Designing a minibinder against an NAD(P)-dependent oxidoreductase

The target is an NAD(P)-dependent oxidoreductase, possibly just one domain of it.

Target sequence: MKKVAITGAEGTIGNVLREGLKKDYEIVSIDIGGTPAVDTANYKELYEAVDGADAIIHLAWDTEKENFRSGQINPDNVQMIYNVYQIATEKGIPRVITASSVHADNFYEWKGPGLLSAQRPNQVPDSPYGASKAFMEALGKYYSKKGLEVVAVRFGGINPENVPPAEAEDRIGKYERLVWLSHGDCVDLIKKCLEEPIPGNFAAIYAVSENEGKVHDTSNPVGWAPKDSAQTFGK

Starting binder, 85 residues: QFDPDDSDAEVMRNLFEAASALAEMMREDAEENGDPETRKQARQFMKFIYKILMKLAENNSGGSFNSSDFSEFKEVYEEFAERYR

This is the structural model for those sequences.
């Protein structure tokens, strides 16, 4: 049974993954609000907490100061990124899965042709938050050249209630529904990211459900195909 | 996936480009907010990024990078650092 360390384990995605993975994996929960508390921005604390892990899922992010609506950056978020990659490399932990974002590449202005690919060159983040996530992906690519397997998951909108956003008239509200990600599709993706080969040691994957009018190309090297749709979920 | 043909030099260039884009967004935020504390946080963040990139560049100087690749990255890096000194 693989041992999987999850930073930010008590956040929304962390709760979804701990519940969805608990039957198949030994989970090490890492959170600054946990018991015991572990600060991912503290190198020594994280180094000890991930001992013996087969993979790290890095979800920890201070969203109070740094989110896609604010114009602010929290340096602790960057420190955590560095710590996770460097510690995984030093300890020989073979794989890191990171929580990037759809905001790492501005999708509001995408005109085609086709769906917005995770493979397109020249990302254009839509915010300082998005830029920080793009930086995390680039640093992951750097560590992948050193042998670390890195999967950057560009999460859409996932909520505790597992409910698609209501239909909305405004542009932002419409896009929130388009990028919705169900709990089931999230867990299925992460299981595949934990188990499947990562060609070239690096992959970026859009994590949104099969929503009508979706903008993002969810093609990926791990065989994931989202099954839920915001339009039919719960009906 | 990312471009599988990326060389080490191309990967480092992408890191500097991503860091530069982030730095521009932070500069714009600090100017719009006009808040001394926000400016201080932006400067501390840029110093932190600078230290990480310096460490990564040093770790690669004795590896697969040749001296001309390192010199190119060092010049870009120093220009970036001077801009956000």
């Amino acid at each position: 049974m693989k041992k999987v360390a999850i930073t930010g384990a008590e956040g929304t995605i962390g709760n979804v993954l701990r519940e969805g993975l608990k039957k198949d994996y030994e989970i090490v929960s890492i959170d600054i609000g946990g018991t015991p508390a572990v600060d991912t921005a503290n190198y020594k604390e994280l180094y000890e907490a991930v001992d013996g892990a087969d993979a790290i899922i890095h979800l920890a992010w201070d969203t109070e100061k740094e989110n896609f609506r604010s114009g602010q950056i929290n340096p602790d978020n960057v420190q955590m990124i560095y710590n996770v990659y460097q510690i995984a490399t030093e300890k020989g932990i073979p794989r890191v899965i990171t929580a990037s974002s759809v905001h790492a590449d501005n999708f509001y202005e995408w005109k085609g042709p086709g769906l917005l690919s995770a493979q397109r060159p020249n990302q254009v983040p839509d915010s300082p938050y998005g830029a920080s996530k793009a930086f995390m992906e680039a640093l992951g690519k750097y560590y992948s050249k050193k042998g670390l397997e890195v999967v950057a998951v560009r999460f859409g909108g996932i909520n505790p209630e597992n409910v698609p956003p209501a239909e909305a008239e405004d542009r932002i509200g419409k896009y929130e529904r388009l990028v919705w990600l169900s709990h089931g599709d999230c867990v299925d993706l992460i299981k595949k990211c934990l188990e499947e080969p990562i060609p070239g040691n690096f992959a970026a994957i859009y994590a949104v459900s099969e929503n009508e009018g979706k903008v993002h190309d969810t093609s990926n090297p791990v065989g994931w195909a989202p099954k839920d749709s915001a339009q039919t979920f719960g009906k | 996936q990312f471009d599988p043909d990326d060389s080490d030099a191309e990967v480092m260039r992408n890191l500097f480009e991503a860091a530069s884009a982030l730095a521009e967004m932070m500069r714009e935020d600090a100017e719009e907010n006009g808040d001394p504390e926000t400016r201080k946080q932006a400067r501390q963040f840029m110093k932190f990024i600078y230290k990480i990139l310096m460490k990564l560049a040093e770790n690669n100087s004795g590896g697969s990078f040749n001296s001309s690749d390192f010199s190119e990255f060092k010049e870009v890096y120093e220009e970036f650092a001077e801009r956000y000194r």

The site spans the target's helical stretches P75 to Y82 and P128 to K146, plus neighboring loops. The binder meets it mainly with its first two helices. All structures and binding outcomes here are computed, not measured in a laboratory.

Each candidate is compared with the parent, the best design so far. Swapped residues belong to the binder, and the residues they touch belong to the target.

1. L22, in the binder's first helix, rests against the target's I73, A131 and S132. Is the L22→N candidate predicted to bind more strongly? No, it appears to bind more weakly. The complex cannot be modelled reliably, so its contacts are unknown, but a polar amide probably suits this largely nonpolar patch less well than leucine.

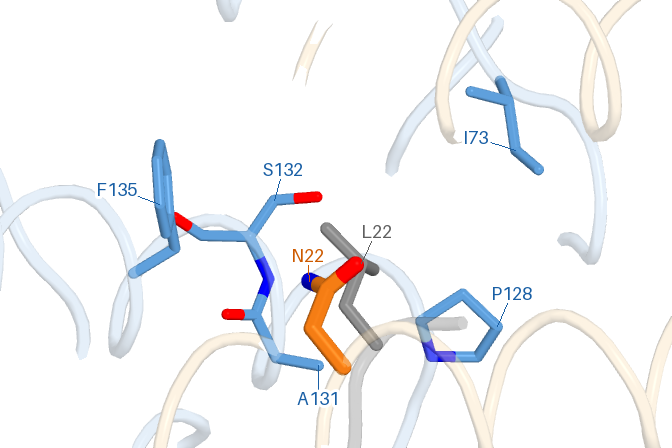
L22→N near the target's I73, A131 and S132, with the old side chain gray, the new one orange and target residues blue. Each close-up shows one of several predicted models, with close polar atoms joined by dashes; the text follows the consensus of the predictions, so the two can differ.

2. L15 lies against F135, A138, L139 and Y142, while I49, in the second helix, meets V78 and F135. With L15→F + I49→H, does predicted binding drop? Yes, it drops, and no trustworthy arrangement emerges. Phenylalanine may crowd this hydrophobic surface, or histidine may be too polar for it.

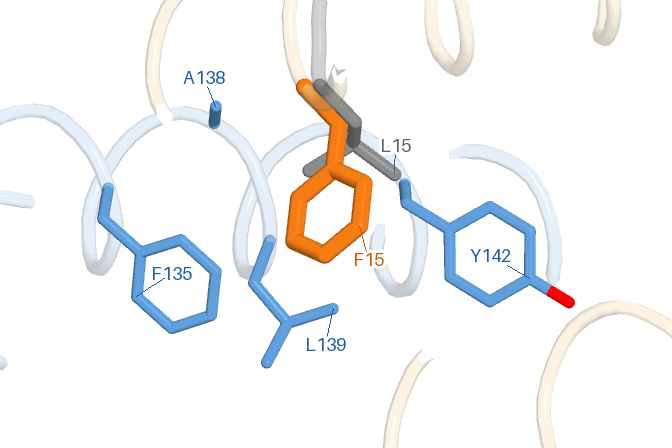
L15→F beside the target's F135, A138, L139 and Y142.

3. F2 touches K141 and F202, with a backbone hydrogen bond to Q119. D6 makes a salt bridge with K141 and a backbone hydrogen bond to K145. L15 sits by F135, and F45 covers I73, P75 and V78. Does F2→Y + D6→A + L15→M + F45→W leave the target more firmly bound in the prediction? No, less firmly. The binder's placement is uncertain, so no single swap can be blamed, though tryptophan's bulk is one suspect.

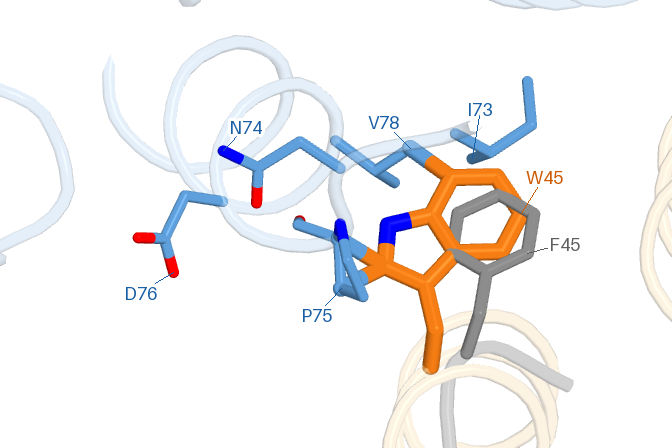
F45→W near the target's I73, P75 and V78.

4. D6 pairs with K141, and Q41 only grazes K65 and P75. What is the expected outcome of D6→T + Q41→F? Probably diminished binding. Threonine cannot form a salt bridge, and phenylalanine adds a large ring, but with no dependable model the cause stays open.

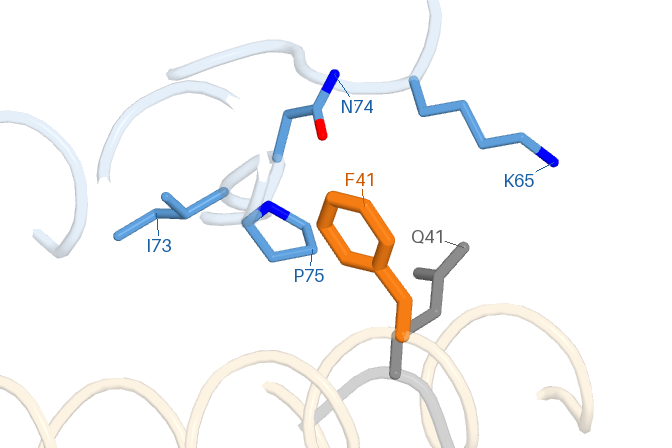
Q41→F near the target's K65, I73 and P75.

5. F2 touches K141 and F202, L15 and A18 both meet F135, and N60 hydrogen-bonds to Y142. Is F2→S + L15→S + A18→V + N60→S predicted to bind better? No, it binds worse in the prediction, again without a settled position. Trading large hydrophobic side chains for serine plausibly leaves too little surface to bury. The starting design remains the parent.

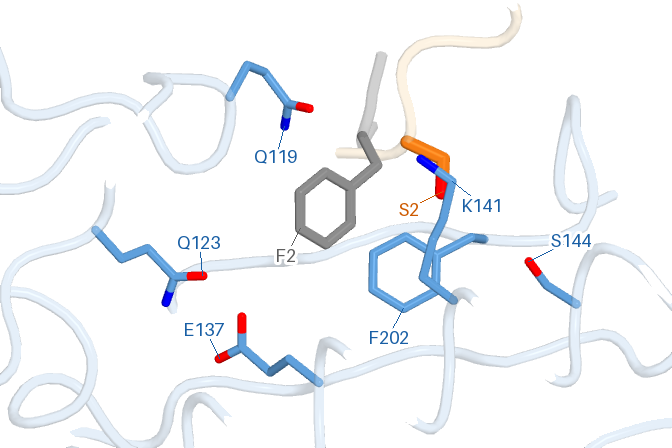
F2→S, laid onto the earlier design's pose, near the target's Q119, K141 and F202.

6. D29, late in the first helix, touches the target's loop at G71. Is D29→Y predicted to bind more strongly? Yes, it appears to bind far more strongly. Y29 lies against G71 and Q72 and hydrogen-bonds to the backbone of S70, although F2 leaves F202 and L15 leaves Y142. Tyrosine likely suits this loop by offering a flat ring for packing and a hydroxyl for exposed backbone. This candidate becomes the parent.

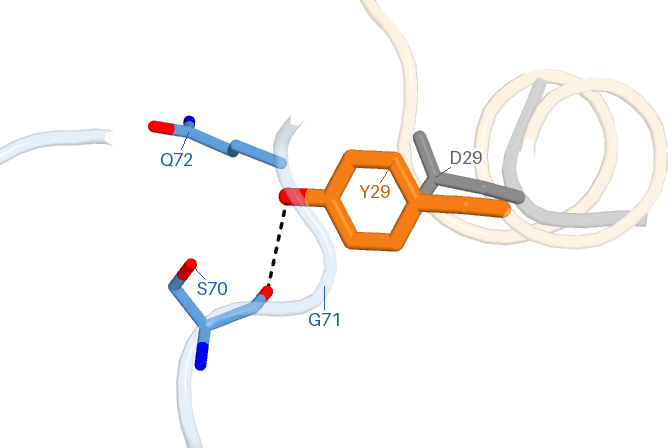
D29→Y beside the target's S70, G71 and Q72.

7. M25 leans on S127 and P128. With M25→A, does predicted binding drop? No, it holds steady. Alanine still reaches P128, suggesting that the long side chain adds little here. The parent keeps M25.

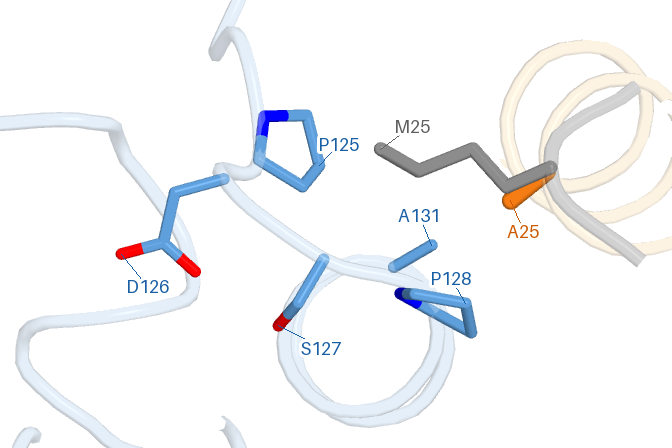
M25→A near the target's S127 and P128.

8. V11 sits against K141, Y142 and K145, A18 skims A134, F135 and A138, M26 touches I73, and L56 touches Y142. Does V11→E + A18→W + M26→E + L56→M give a firmer predicted hold? No, a much weaker one. E11 forms a salt bridge with K141 but leaves Y142, W18 reaches Q123 and P125, and M56 adds L139. Meanwhile, the binder's A19 loses F135 and D6 loses its bond to K145. The tryptophan may wedge the helix away, and E26 puts a charge against nonpolar I73.

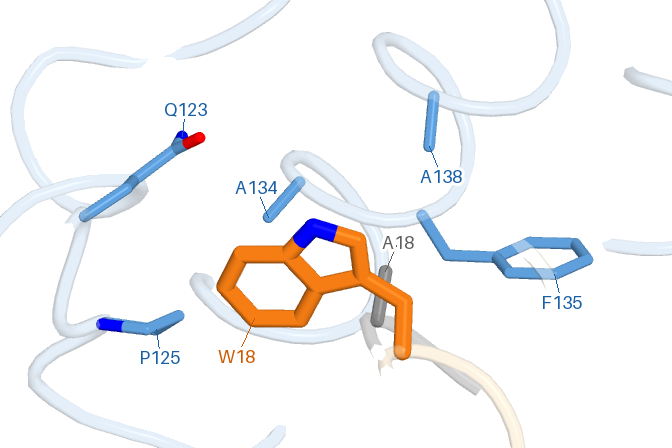
A18→W among the target's Q123, P125, A134, F135 and A138.

9. F2 now lies against Q119, S219, N220 and P221. R13 and A21 have no lasting target contact, and I49 meets V78 and F135. What is the expected outcome of F2→D + R13→K + A21→T + I49→V? Probably improved binding. D2 forms a salt bridge with K145, T21 touches P125, V49 keeps isoleucine's partners, and K13 stays free. Y29 also shifts from Q72 toward I73 and P128. The new charge pair or better seating could explain the gain, but no swap is isolated. All four enter the new parent.

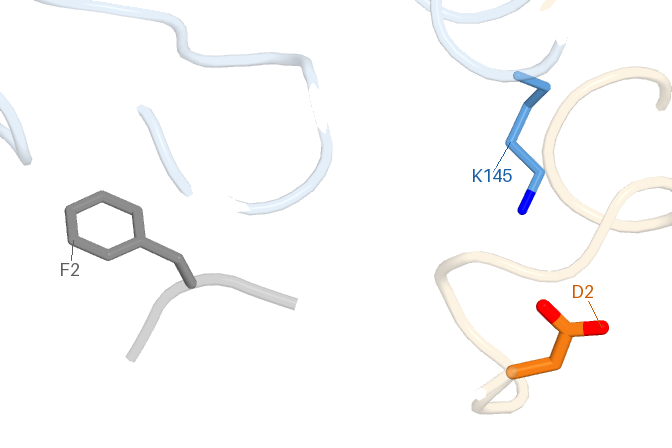
F2→D near the target's K145, with the old binder laid onto the new pose.

10. V11 touches K141, Y142 and K145. Y29 bonds to the S70 backbone and rests on G71, I73 and P128. A42 brushes I73, and F48 covers P75 and V78. Is V11→R + Y29→W + A42→L + F48→Y predicted to bind better? No, predicted binding falls sharply. L42 reaches I73 and P128 and Y48 keeps its partners, but W29 retains only P128. R11 sits near the like-charged K146, D6 loses its bonds, and L15 slips from F135 to Y142. Charge repulsion and a weakened loop grip probably both contribute.

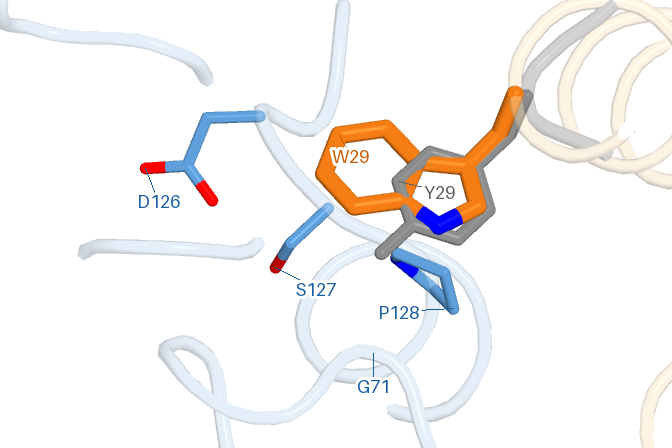
Y29→W near the target's G71 and P128, with the old binder laid onto the new pose.

11. The parent's Y29 spans G71, I73 and P128 and bonds to the S70 backbone. Is Y29→T predicted to bind more strongly? No, it appears to bind more weakly. Threonine touches only G71, while the binder's F45 loses N74 and F48 loses V78. A hydroxyl alone seems insufficient without tyrosine's ring and reach.

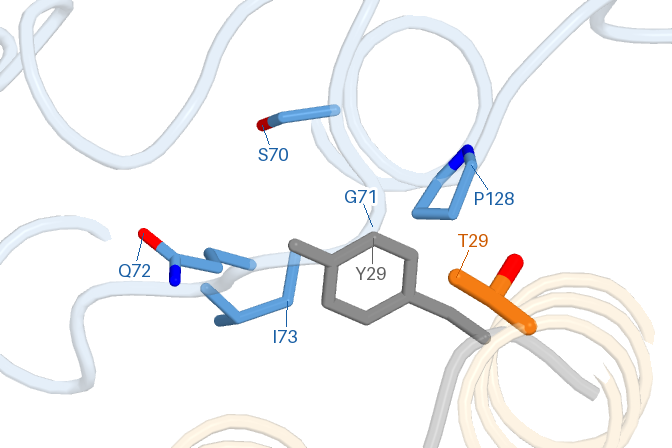
Y29→T near the target's S70, G71, I73 and P128.

12. V49 meets V78 and F135. With V49→T, does predicted binding drop? Yes, it drops. T49 keeps F135 but loses V78, and Y29 moves from I73 and P128 toward Q72. Threonine has nearly valine's shape, so the likely cost is placing a hydroxyl in a hydrophobic spot.

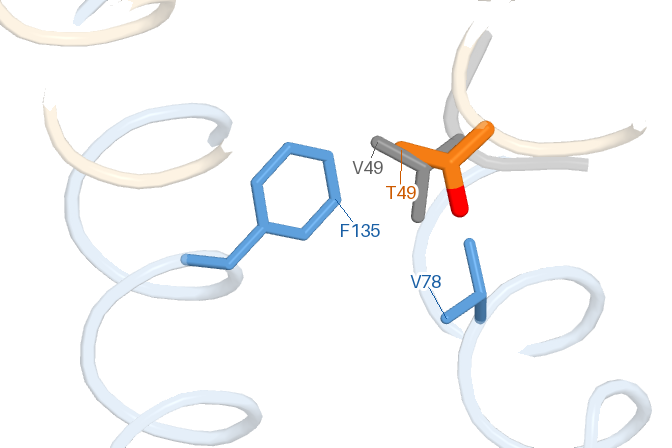
V49→T beside the target's V78 and F135.

13. T38 makes no regular target contact, while F45 touches I73, N74, P75, V78 and S132. Does T38→K + F45→M leave the target more firmly bound in the prediction? Yes, more firmly. K38 only brushes G71, and M45 keeps I73, P75 and V78. The binder's M25 gains A131, and Y29 regains Q72 and hydrogen-bonds to the I73 backbone. Flexible methionine may let the loop settle closer, though lysine's share is unknown. Both swaps are carried forward.

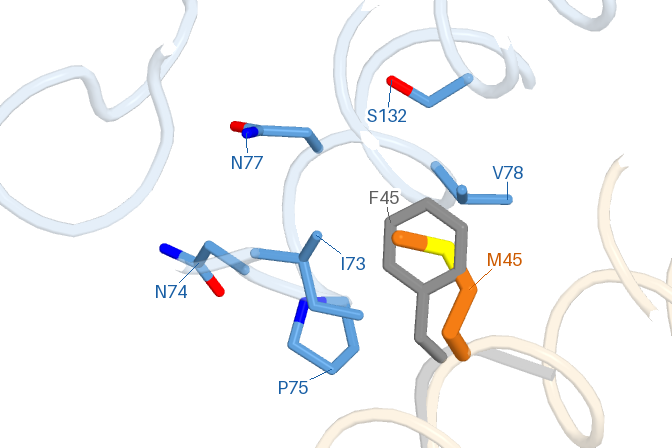
F45→M near the target's I73, P75 and V78.

14. A19 rests on F135, and Q44 on P75. What is the expected outcome of A19→G + Q44→K? Probably diminished binding. K44 still touches P75, but G19 scarcely reaches F135, which the binder's A18 now meets. Y29 loses its hold on I73, and M25 loses A131. Glycine removes a methyl group and tends to loosen helices, making it the likelier, though unconfirmed, cause.

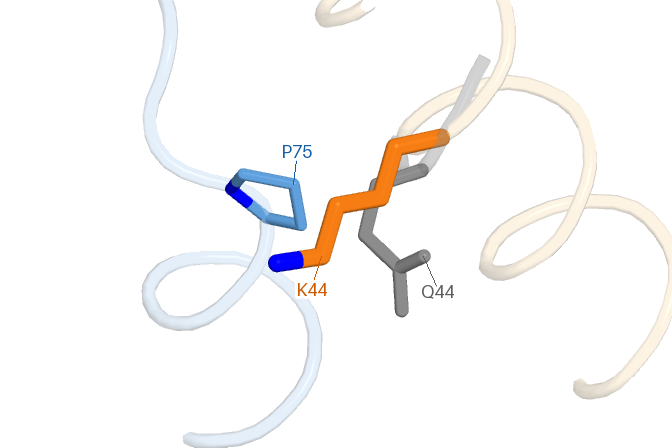
Q44→K beside the target's P75.

15. N14 just skims A138, and G63, in a loop, has no persistent target contact. Is N14→E + G63→E predicted to bind better? No, predicted binding stays about the same. E14 forms a salt bridge with K141, and E63 remains free. An exposed charge pair may earn little because water already satisfies both partners. Neither swap is kept.

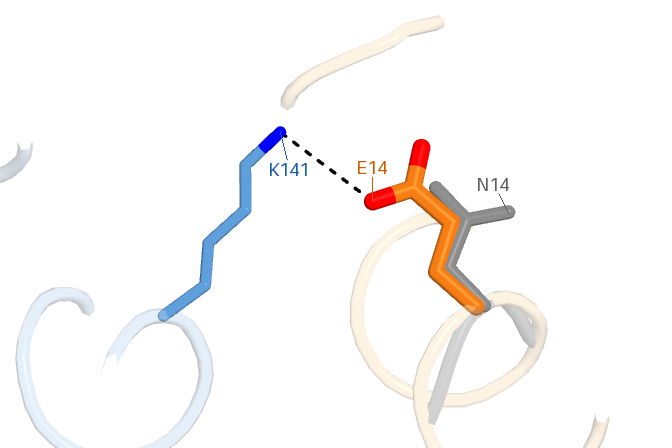
N14→E near the target's K141.

16. D6 bonds to K141 and K145, and V11 touches both lysines and Y142. Is D6→E + V11→A predicted to bind more strongly? No, it appears comparable. E6 makes no stable contact, A11 keeps the lysines but loses Y142, and the binder's F48 loses Q79. These contacts seem dispensable in this parent, which stays unchanged.

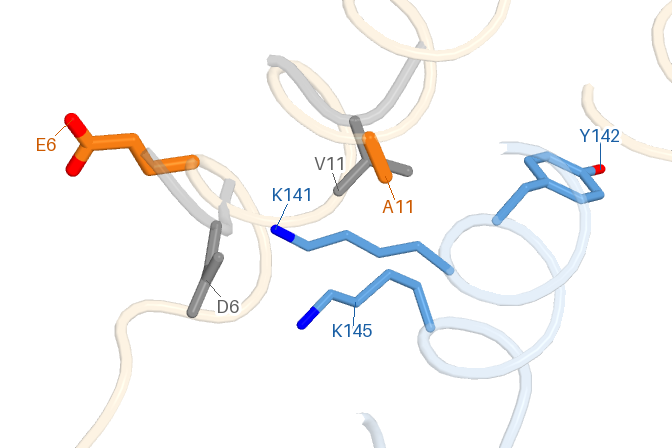
D6→E + V11→A near the target's K141, Y142 and K145.

17. Y29 touches G71, Q72, I73 and P128. Both it and Q41 hydrogen-bond to the I73 backbone, with Q41 also touching P75. A42 grazes I73, and L56 meets Y142. With Y29→L + Q41→K + A42→Y + L56→Y, does predicted binding drop? Yes, it drops steeply. Y42 bonds to Q72 and Y56 to Y143, but L29 keeps only G71 and P128, K41 keeps only P75, and V49 loses V78. Losing the bonds to I73 probably outweighs the additions, though the new rings may also disturb the fit.

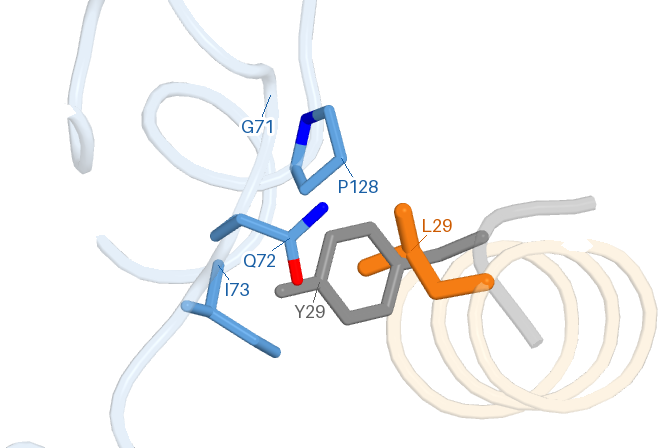
Y29→L near the target's G71, Q72, I73 and P128.

The best design is candidate 13, carrying F2→D + R13→K + A21→T + D29→Y + T38→K + F45→M + I49→V. It is predicted to bind far better than the start, with a confidently modelled interface.

Final binder: QDDPDDSDAEVMKNLFEAASTLAEMMREYAEENGDPEKRKQARQMMKFVYKILMKLAENNSGGSFNSSDFSEFKEVYEEFAERYR

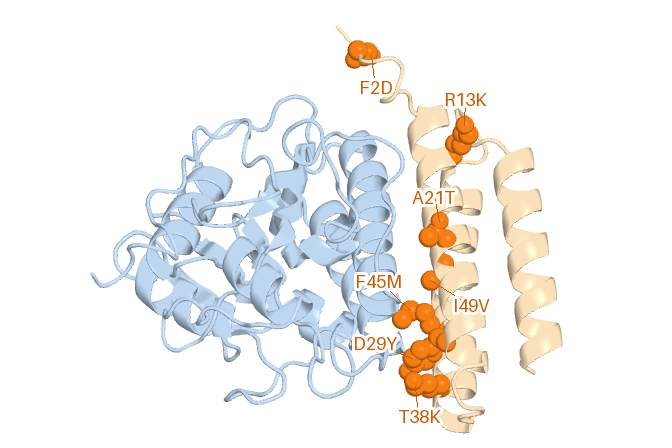
The final complex, with the target pale blue, the binder pale orange and side chains that differ from the start as orange spheres.

The predictions favor, most clearly, tyrosine at binder position 29, with its ring against the target's G71 to I73 loop and P128 and a hydrogen bond to the loop backbone. The binder's Q41 bonds to that backbone too. Aspartate and threonine at 29 fare worse, as do combinations containing tryptophan or leucine there.

They also favor moderately sized nonpolar side chains across the middle: the binder's L15, A19, L22 and V49 around the target's F135, and M45 against I73, P75 and V78. The binder's F48, I52 and L56 extend this surface toward Y82 and Y142, though none is tested alone. Polar swaps at 22 and 49 weaken predicted binding, and candidates that add bulky rings along this surface also fare poorly.

Near the target's K141, K145 and K146, acidic binder residues such as D6 and D8 fit the charge, and arginine at 11 looks best avoided. Salt bridges here seem secondary, however: adding or losing one can leave predicted binding level, and D2's does not persist in the final model. The predictions give priority to the tyrosine's hold on the loop and a snug hydrophobic center.